The target surface covered by this nanobody has two parts: a stretch where one helix leads through a short loop into another, and a second loop farther along the chain. The target is a DUF6455 family protein from Phyllobacteriaceae.

Target sequence: MGNLADRIGAKARNMSEMFEQCGVAPTALAMDRLGFTLAAAARSCMLCPAEKECRLWLDLQGSAGRADPPSFCPNAGRIHRARELAL

Starting nanobody: QVQLVESGGGLVQAGDSLRLSCAASGRTFSLAVTAWFRQAPGKEREFVAAIKGLSGKTYYADSVRGRFTISKDNAKNTVNLRMNSLKSEDTAIYYCAAVSYGGYYDAEDPNSYSYWGQGTQVTVSS

Predicted structure:
Amino acid sequence: MGNLADRIGAKARNMSEMFEQCGVAPTALAMDRLGFTLAAAARSCMLCPAEKECRLWLDLQGSAGRADPPSFCPNAGRIHRARELAL
Amino acid sequence: QVQLVESGGGLVQAGDSLRLSCAASGRTFSLAVTAWFRQAPGKEREFVAAIKGLSGKTYYADSVRGRFTISKDNAKNTVNLRMNSLKSEDTAIYYCAAVSYGGYYDAEDPNSYSYWGQGTQVTVSS
Repeated sequence: MGNLADRIGAKARNMSEMFEQCGVAPTALAMDRLGFTLAAAARSCMLCPAEKECRLWLDLQGSAGRADPPSFCPNAGRIHRARELAL
Repeated sequence: QVQLVESGGGLVQAGDSLRLSCAASGRTFSLAVTAWFRQAPGKEREFVAAIKGLSGKTYYADSVRGRFTISKDNAKNTVNLRMNSLKSEDTAIYYCAAVSYGGYYDAEDPNSYSYWGQGTQVTVSS
């Protein structure tokens, strides 16, 4: 039964790293739409079937930041919106 | 805004170790990457090491990989560079630099960085 808690933790870490790699400040996401955006992003990652692809993509990123999110990521739209709003 | 202050530089002998610190103040939660660069007399400023603010992922120049370690101490709000097995070629002014979220950056490119410290001199005698 500890596997569920471990999987939740891993998905939360992957979500945070994805936003970081794509140039979204953690505070910008947490404050957007009174926290609804963060909640929706977390639920999308929990339901996401592409966890292995996500981890591989994150591990292969080089030194450049503000990458475009990969097409498999359910949060791609939220990432693009967050980057536009910071402007 | 963010202010960066380096410390820990000095004169050491080849083979020695030295630890540099970069103390950050201000809106430090907004920093995406903090890095060390160095500049020897007559040369261009070169990348040494970088660390990401959230994940802690690190990057090193080939010339220092295996000898230098970048790390961060969130309690003290510092980014540190432990330099082992120093060589005369490591003699330079070492600069701490940082960049905020929002824009494109390459952690190894000095032109990506908006905030810079004053520099601290490291001299390695043979």

All structures here are predicted, and the outcomes are computed from them rather than measured. Numbering is sequential along each chain, not by an antibody scheme, and residues belong to the binder unless marked as the target's. Each mutant is built on and compared with the reference, the best design so far, initially the starting nanobody.

## Mutant 1

Leu54 in CDR2 rests against target Ser16 and Glu20, and its backbone hydrogen-bonds to the latter. What does changing leucine 54 to arginine do?

Result: The predicted effect is negative. Arg54 keeps the contacts with target Glu20, hydrogen-bonds to target Ser16 and reaches target Pro26. Despite the nearby acid, this spot may prefer a nonpolar side chain.

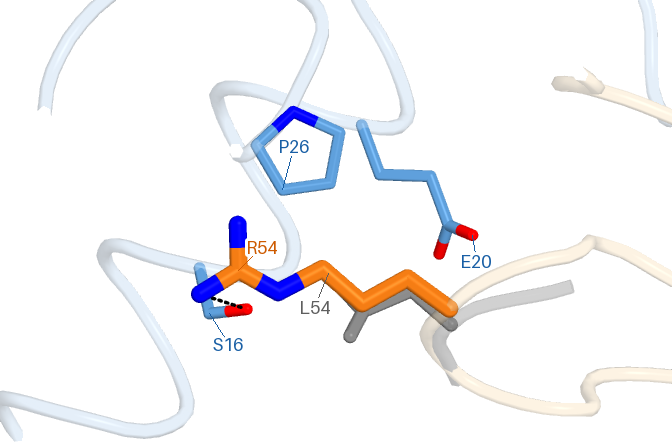
Leucine 54 to arginine, with the old side chain gray, the new one orange, and target Ser16, Glu20 and Pro26 blue. Each close-up shows one of several predicted models, with close polar atoms joined by dashes; the description keeps to bonds found in a majority of the models.

## Mutant 2

In CDR3, Tyr101 lies across target Glu20 and Gly23 through Pro26, while Tyr105 touches target Gly65 and pairs with its backbone. What follows from changing tyrosine 101 to leucine and tyrosine 105 to glycine?

Result: The mutant comes out far behind in the prediction, with no reliable placement on the target. Lost aromatic packing is a plausible cause, at either position or both.

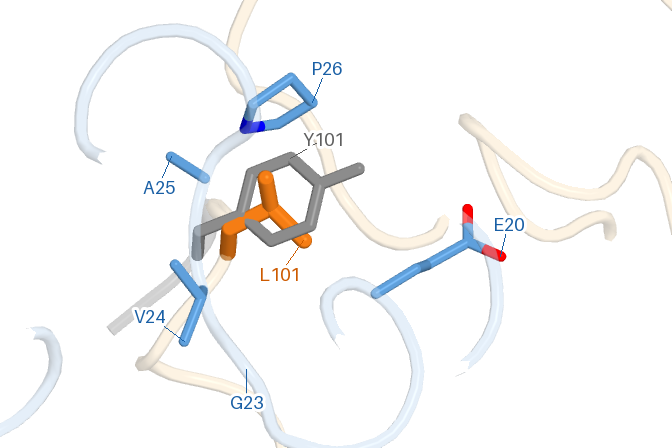
Tyrosine 101 to leucine, overlaid on the reference pose, with target Glu20 and Gly23 through Pro26.

## Mutant 3

The backbone of Gly102 hydrogen-bonds to target Gly23 and Arg66. How does the design respond to changing glycine 102 to aspartate?

Result: It falls behind in the prediction, and its bound position becomes uncertain. A charged group may be costly so close to backbone hydrogen bonds, where it could lose access to water.

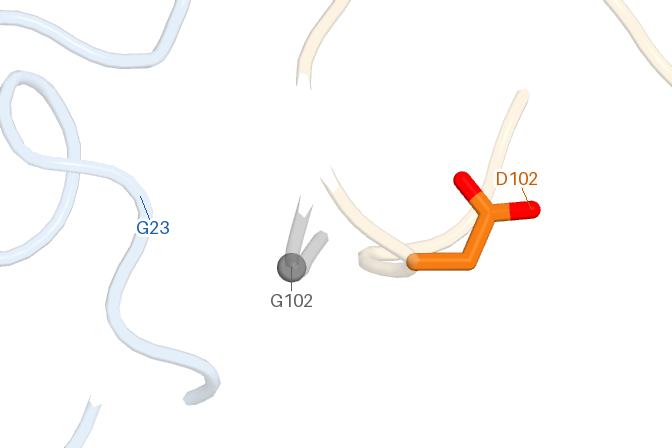
Glycine 102 to aspartate, beside target Gly23.

## Mutant 4

Target Ser63 hydrogen-bonds with Asp106, pairs backbones with Ala107 and touches Glu108. What happens on changing aspartate 106 to alanine, alanine 107 to leucine and glutamate 108 to tyrosine?

Result: The predicted effect is strongly negative, and no dependable complex emerges. Leucine might crowd the backbone pairing, but its contribution cannot be separated from the others.

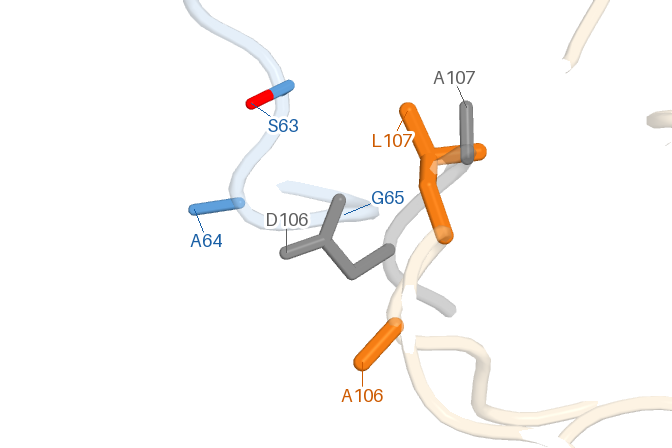
Alanine 107 to leucine and aspartate 106 to alanine, with target Ser63, Ala64 and Gly65.

## Mutant 5

Thr28 and Asn111 make no lasting target contact, whereas Tyr101 covers the target's first loop. What comes of changing threonine 28 to aspartate, tyrosine 101 to arginine and asparagine 111 to aspartate?

Result: The prediction puts this mutant far behind and cannot place it confidently. Flexible, charged arginine is probably a poor substitute for a flat ring, though the new aspartates may also matter.

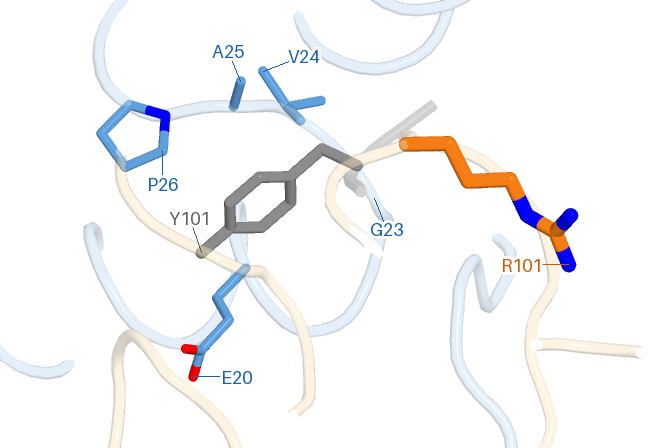
Tyrosine 101 to arginine, overlaid on the reference pose, with target Glu20 and Gly23 through Pro26.

## Mutant 6

Gly103 grazes target Arg66, close to where Tyr101 meets the first loop. What is the effect of changing tyrosine 101 to valine and glycine 103 to isoleucine?

Result: The predicted effect is large and negative, leaving the binding geometry unresolved. Valine is likely too short to span the tyrosine's patch, and branched isoleucine could also constrain CDR3.

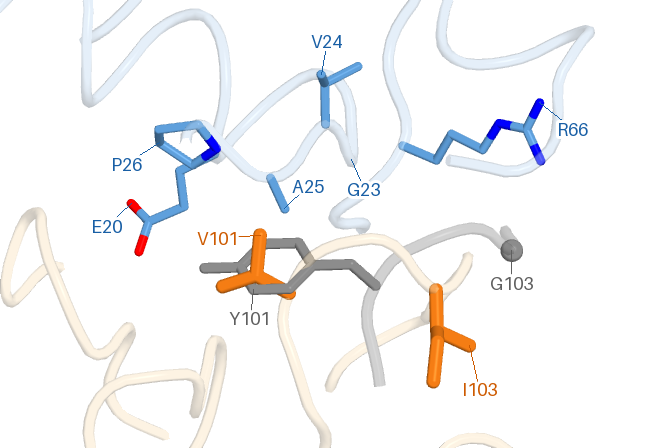
Tyrosine 101 to valine and glycine 103 to isoleucine, with target Glu20, Gly23 through Pro26, and Arg66.

## Mutant 7

Phe29 in CDR1 leans on target Thr27, and Leu54 on target Ser16 and Glu20. How does changing phenylalanine 29 to serine and leucine 54 to phenylalanine turn out?

Result: The pair comes out ahead in the prediction and enters the reference. Ser29 scarcely reaches target Thr27, while Phe54 keeps leucine's contacts and adds target Pro26. Aromatic rings pack well against proline, which may explain the gain, although this mutant isolates neither replacement.

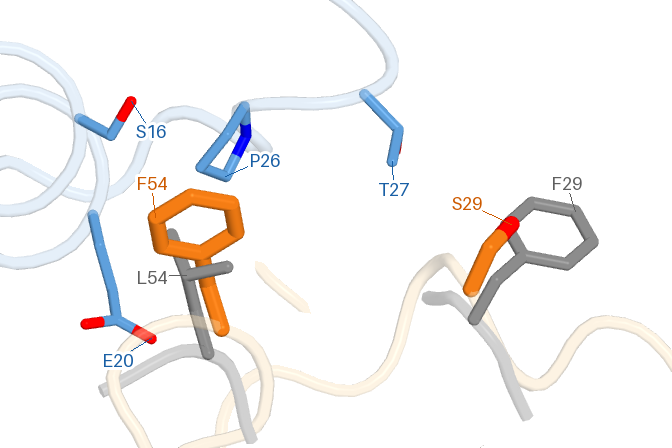
Leucine 54 to phenylalanine and phenylalanine 29 to serine, with target Ser16, Glu20, Pro26 and Thr27.

## Mutant 8

Gly102 hydrogen-bonds to target Gly23 and Arg66, and Asp106 to target Ser63. What about changing glycine 102 to leucine and aspartate 106 to leucine?

Result: The predicted effect is roughly neutral, so the reference stays. Those bonds give way to packing, Leu102 against target Ala86 and Leu106 against target Ser63 and Ala64. Glu108 trades packing for a hydrogen bond to target Ser63, and Tyr101 loses one to target Glu20. New nonpolar contact may offset the losses.

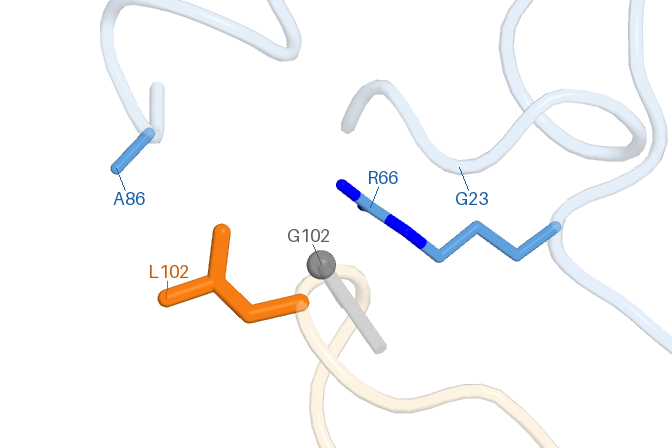
Glycine 102 to leucine, with target Gly23, Arg66 and Ala86.

## Mutant 9

Gly103 makes only glancing contact with target Arg66. Where does changing glycine 103 to tyrosine leave the design?

Result: It comes out ahead in the prediction and becomes the reference. Tyr103 itself still only brushes target Arg66, but Tyr104 gains a hydrogen bond to that arginine and Tyr105 settles against target Ala64. Tyr101 loses its hydrogen bond to target Glu20. The benefit appears indirect, perhaps because replacing a flexible glycine steadies its neighbours.

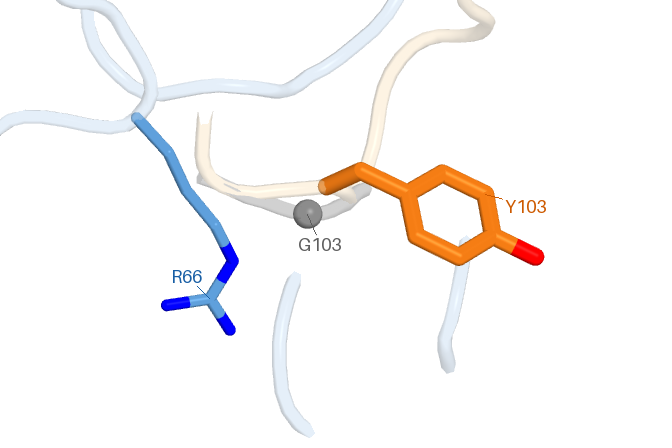
Glycine 103 to tyrosine, beside target Arg66.

## Mutant 10

Ser55 touches target Glu17 and hydrogen-bonds to target Glu20, while Ala107 sits against target Ser63. What does changing serine 55 to arginine and alanine 107 to serine bring?

Result: The predicted effect is strongly negative. Arg55 forms a salt bridge with target Glu17, but gives up the bonds to target Glu20 and approaches the like charge of target Arg13. Lys52 and Phe54 lose packing on that helix. Ser107 keeps alanine's contacts and adds a hydrogen bond, so the arginine is the likelier cause, though it is not tested alone.

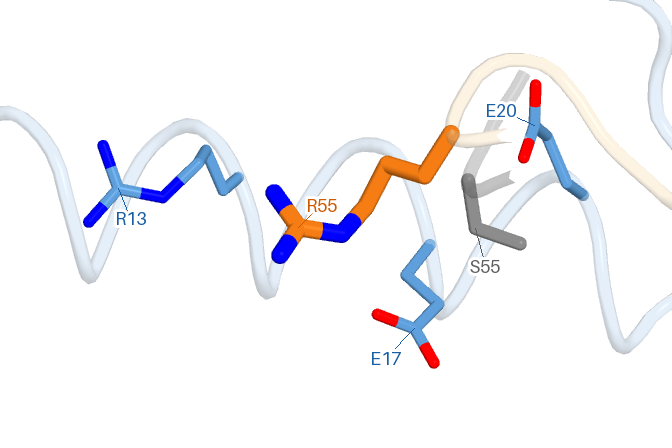
Serine 55 to arginine, with target Arg13, Glu17 and Glu20.

## Mutant 11

Phe54 contacts target Ser16, Glu20 and Pro26. What happens on returning phenylalanine 54 to leucine?

Result: Leucine comes out behind in the prediction. It touches the same residues, so the ring's advantage may lie in a broader or closer fit. This lone replacement supports a role for Phe54 in the gain of mutant 7.

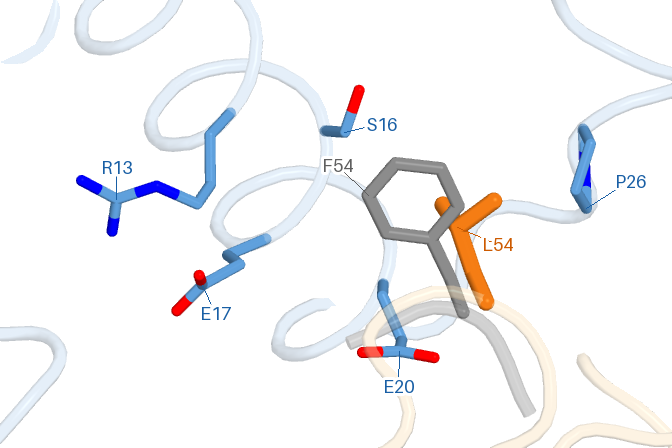
Phenylalanine 54 to leucine, with target Arg13, Ser16, Glu17, Glu20 and Pro26.

## Mutant 12

Val33 has no consistent target contact, Lys57 hydrogen-bonds to the backbone of target Gln61, and Glu108 touches target Ser63. What follows from changing valine 33 to leucine, lysine 57 to arginine and glutamate 108 to tyrosine?

Result: The predicted effect is positive, and all three replacements join the reference. The contacts are unchanged, so they neither explain the gain nor show which replacement supplies it.

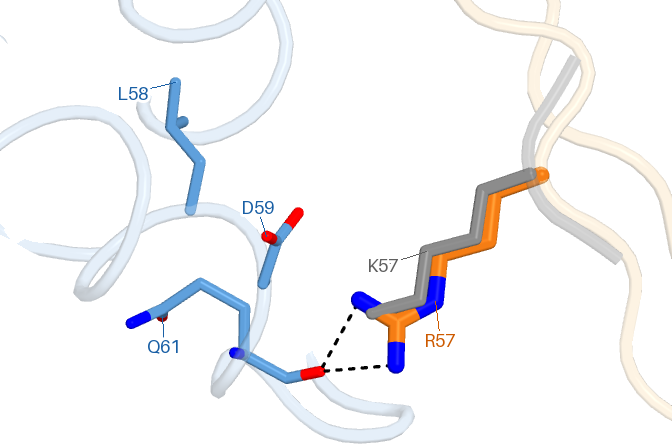
Lysine 57 to arginine, with target Leu58, Asp59 and Gln61.

## Mutant 13

Gly53 lies just within reach of target Glu20. How does the design fare on changing glycine 53 to histidine?

Result: The prediction places it behind. His53 is just as marginal a contact, leaving the loss unexplained; this part of CDR2 may need glycine's small size or flexibility.

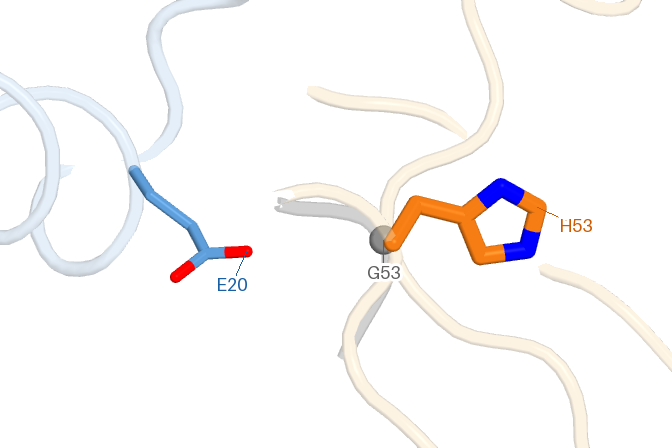
Glycine 53 to histidine, beside target Glu20.

## Mutant 14

Tyr105 rests on target Ala64 and Gly65, and Tyr108 on target Ser63. What is the effect of changing tyrosine 105 to phenylalanine and tyrosine 108 to arginine?

Result: Together they have a negative predicted effect. Both positions keep their contacts, and Arg57 adds hydrogen bonds to the backbones of target Leu58 and Asp59, so the contacts offer no explanation.

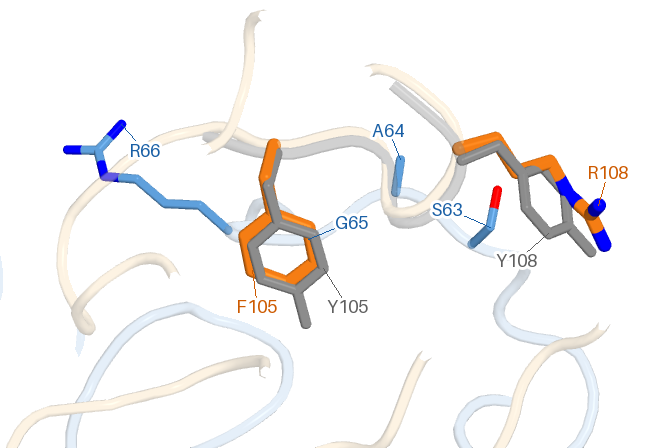
Tyrosine 105 to phenylalanine and tyrosine 108 to arginine, with target Ser63 through Arg66.

## Mutant 15

Tyr59 hydrogen-bonds to the backbone of target Gly62 and touches target Ser63. What does changing tyrosine 59 to histidine do?

Result: The mutant comes out about level in the prediction, and the reference stands. The shorter His59 hardly reaches either residue, while Arg57 gains bonds to target Leu58 and Asp59. Either these compensate, or the tyrosine's contacts may matter little.

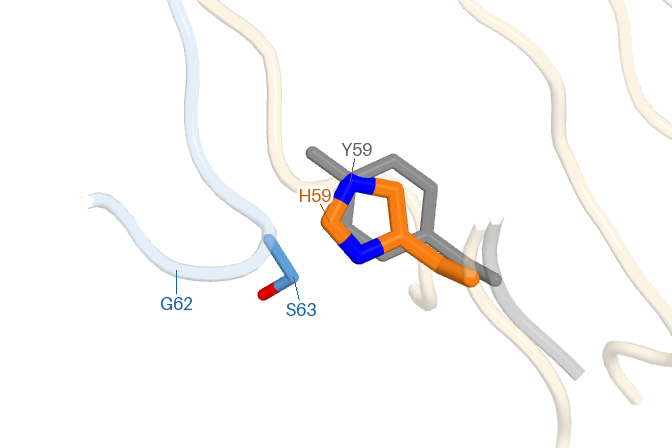
Tyrosine 59 to histidine, with target Gly62 and Ser63.

## Mutant 16

Lys52 touches target Glu20 and hydrogen-bonds to target Gln21, Tyr101 spans the first loop, and Tyr103 skims target Arg66. What comes of changing lysine 52 to arginine, tyrosine 101 to leucine and tyrosine 103 to glycine?

Result: This combination trails far behind in the prediction. Arg52 keeps lysine's contacts, but Leu101 misses target Glu20 and Pro26, Gly102 loses its bond to target Gly23, and Tyr104 stops packing against target Arg66. Shrinking position 101 and undoing the gain at 103 probably both contribute.

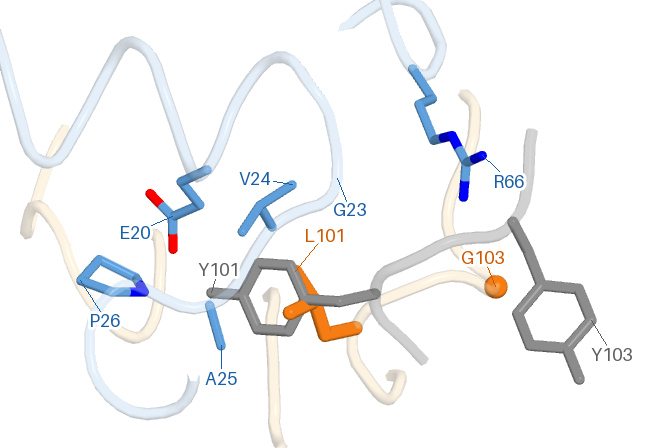
Tyrosine 101 to leucine and tyrosine 103 to glycine, with target Glu20, Gly23 through Pro26, and Arg66.

## Mutant 17

Tyr113 in CDR3 has no regular contact with the target. What happens on changing tyrosine 113 to tryptophan?

Result: The predicted effect is strongly negative. Trp113 also stays off the target, yet Asp106, Ala107 and Tyr108 each lose an interaction with target Ser63, while Arg57 and Tyr59 gain contacts nearby. The larger ring may shift CDR3 from within.

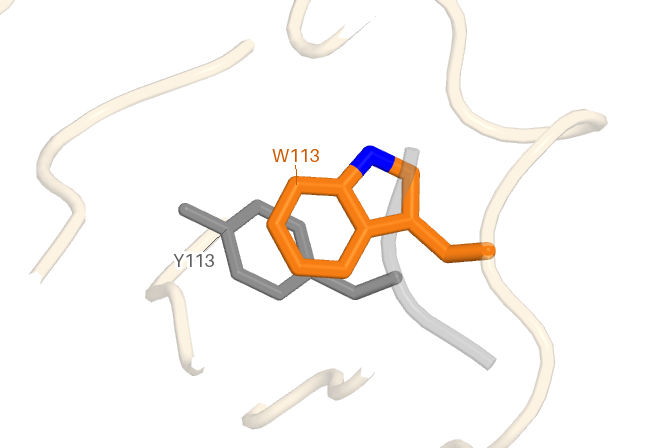
Tyrosine 113 to tryptophan, with no target residue close enough to draw.

## What the predictions favor

The best design overall is mutant 12, which comes out far ahead of the start in the prediction and has a confidently modelled interface. It carries Ser29, Leu33, Phe54, Arg57, Tyr103 and Tyr108.

Final nanobody: QVQLVESGGGLVQAGDSLRLSCAASGRTSSLALTAWFRQAPGKEREFVAAIKGFSGRTYYADSVRGRFTISKDNAKNTVNLRMNSLKSEDTAIYYCAAVSYGYYYDAYDPNSYSYWGQGTQVTVSS

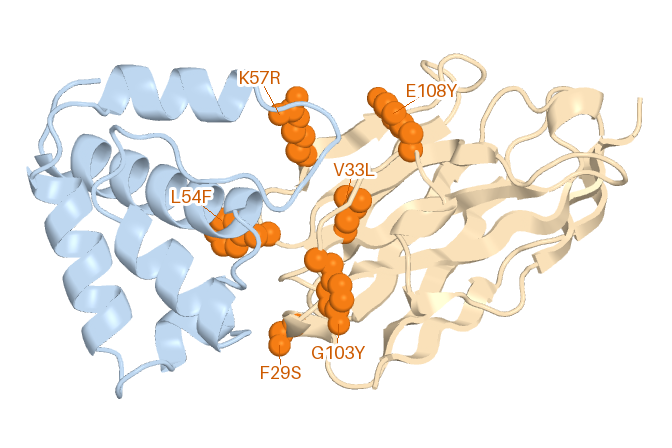
The final complex, with the target pale blue, the binder pale orange and side chains that differ from the start as orange spheres.

Around target Glu20 and Pro26, the predictions favor aromatic rings at binder positions 54 and 101. Phenylalanine beats leucine at 54, and every mutant lacking Tyr101 falls far behind, though each has other replacements too. Lys52 and the small, polar Ser55 supply hydrogen bonds, and glycine is preferred to histidine at 53.

Along target Gln61 through Arg66, the favored design pairs backbones through Tyr105 and the small Ala107, with side-chain contacts from Arg57, Tyr104 and Tyr108. Tyrosine at 103 seems to support this arrangement indirectly. Histidine at 59 is tolerated, as are leucines at 102 and 106 together.

The predictions argue against arginine at 54 and probably 55, despite the nearby target glutamates, and against aspartate at 102. They also disfavor tryptophan at 113, where extra bulk appears to loosen the hold on target Ser63 from outside the interface.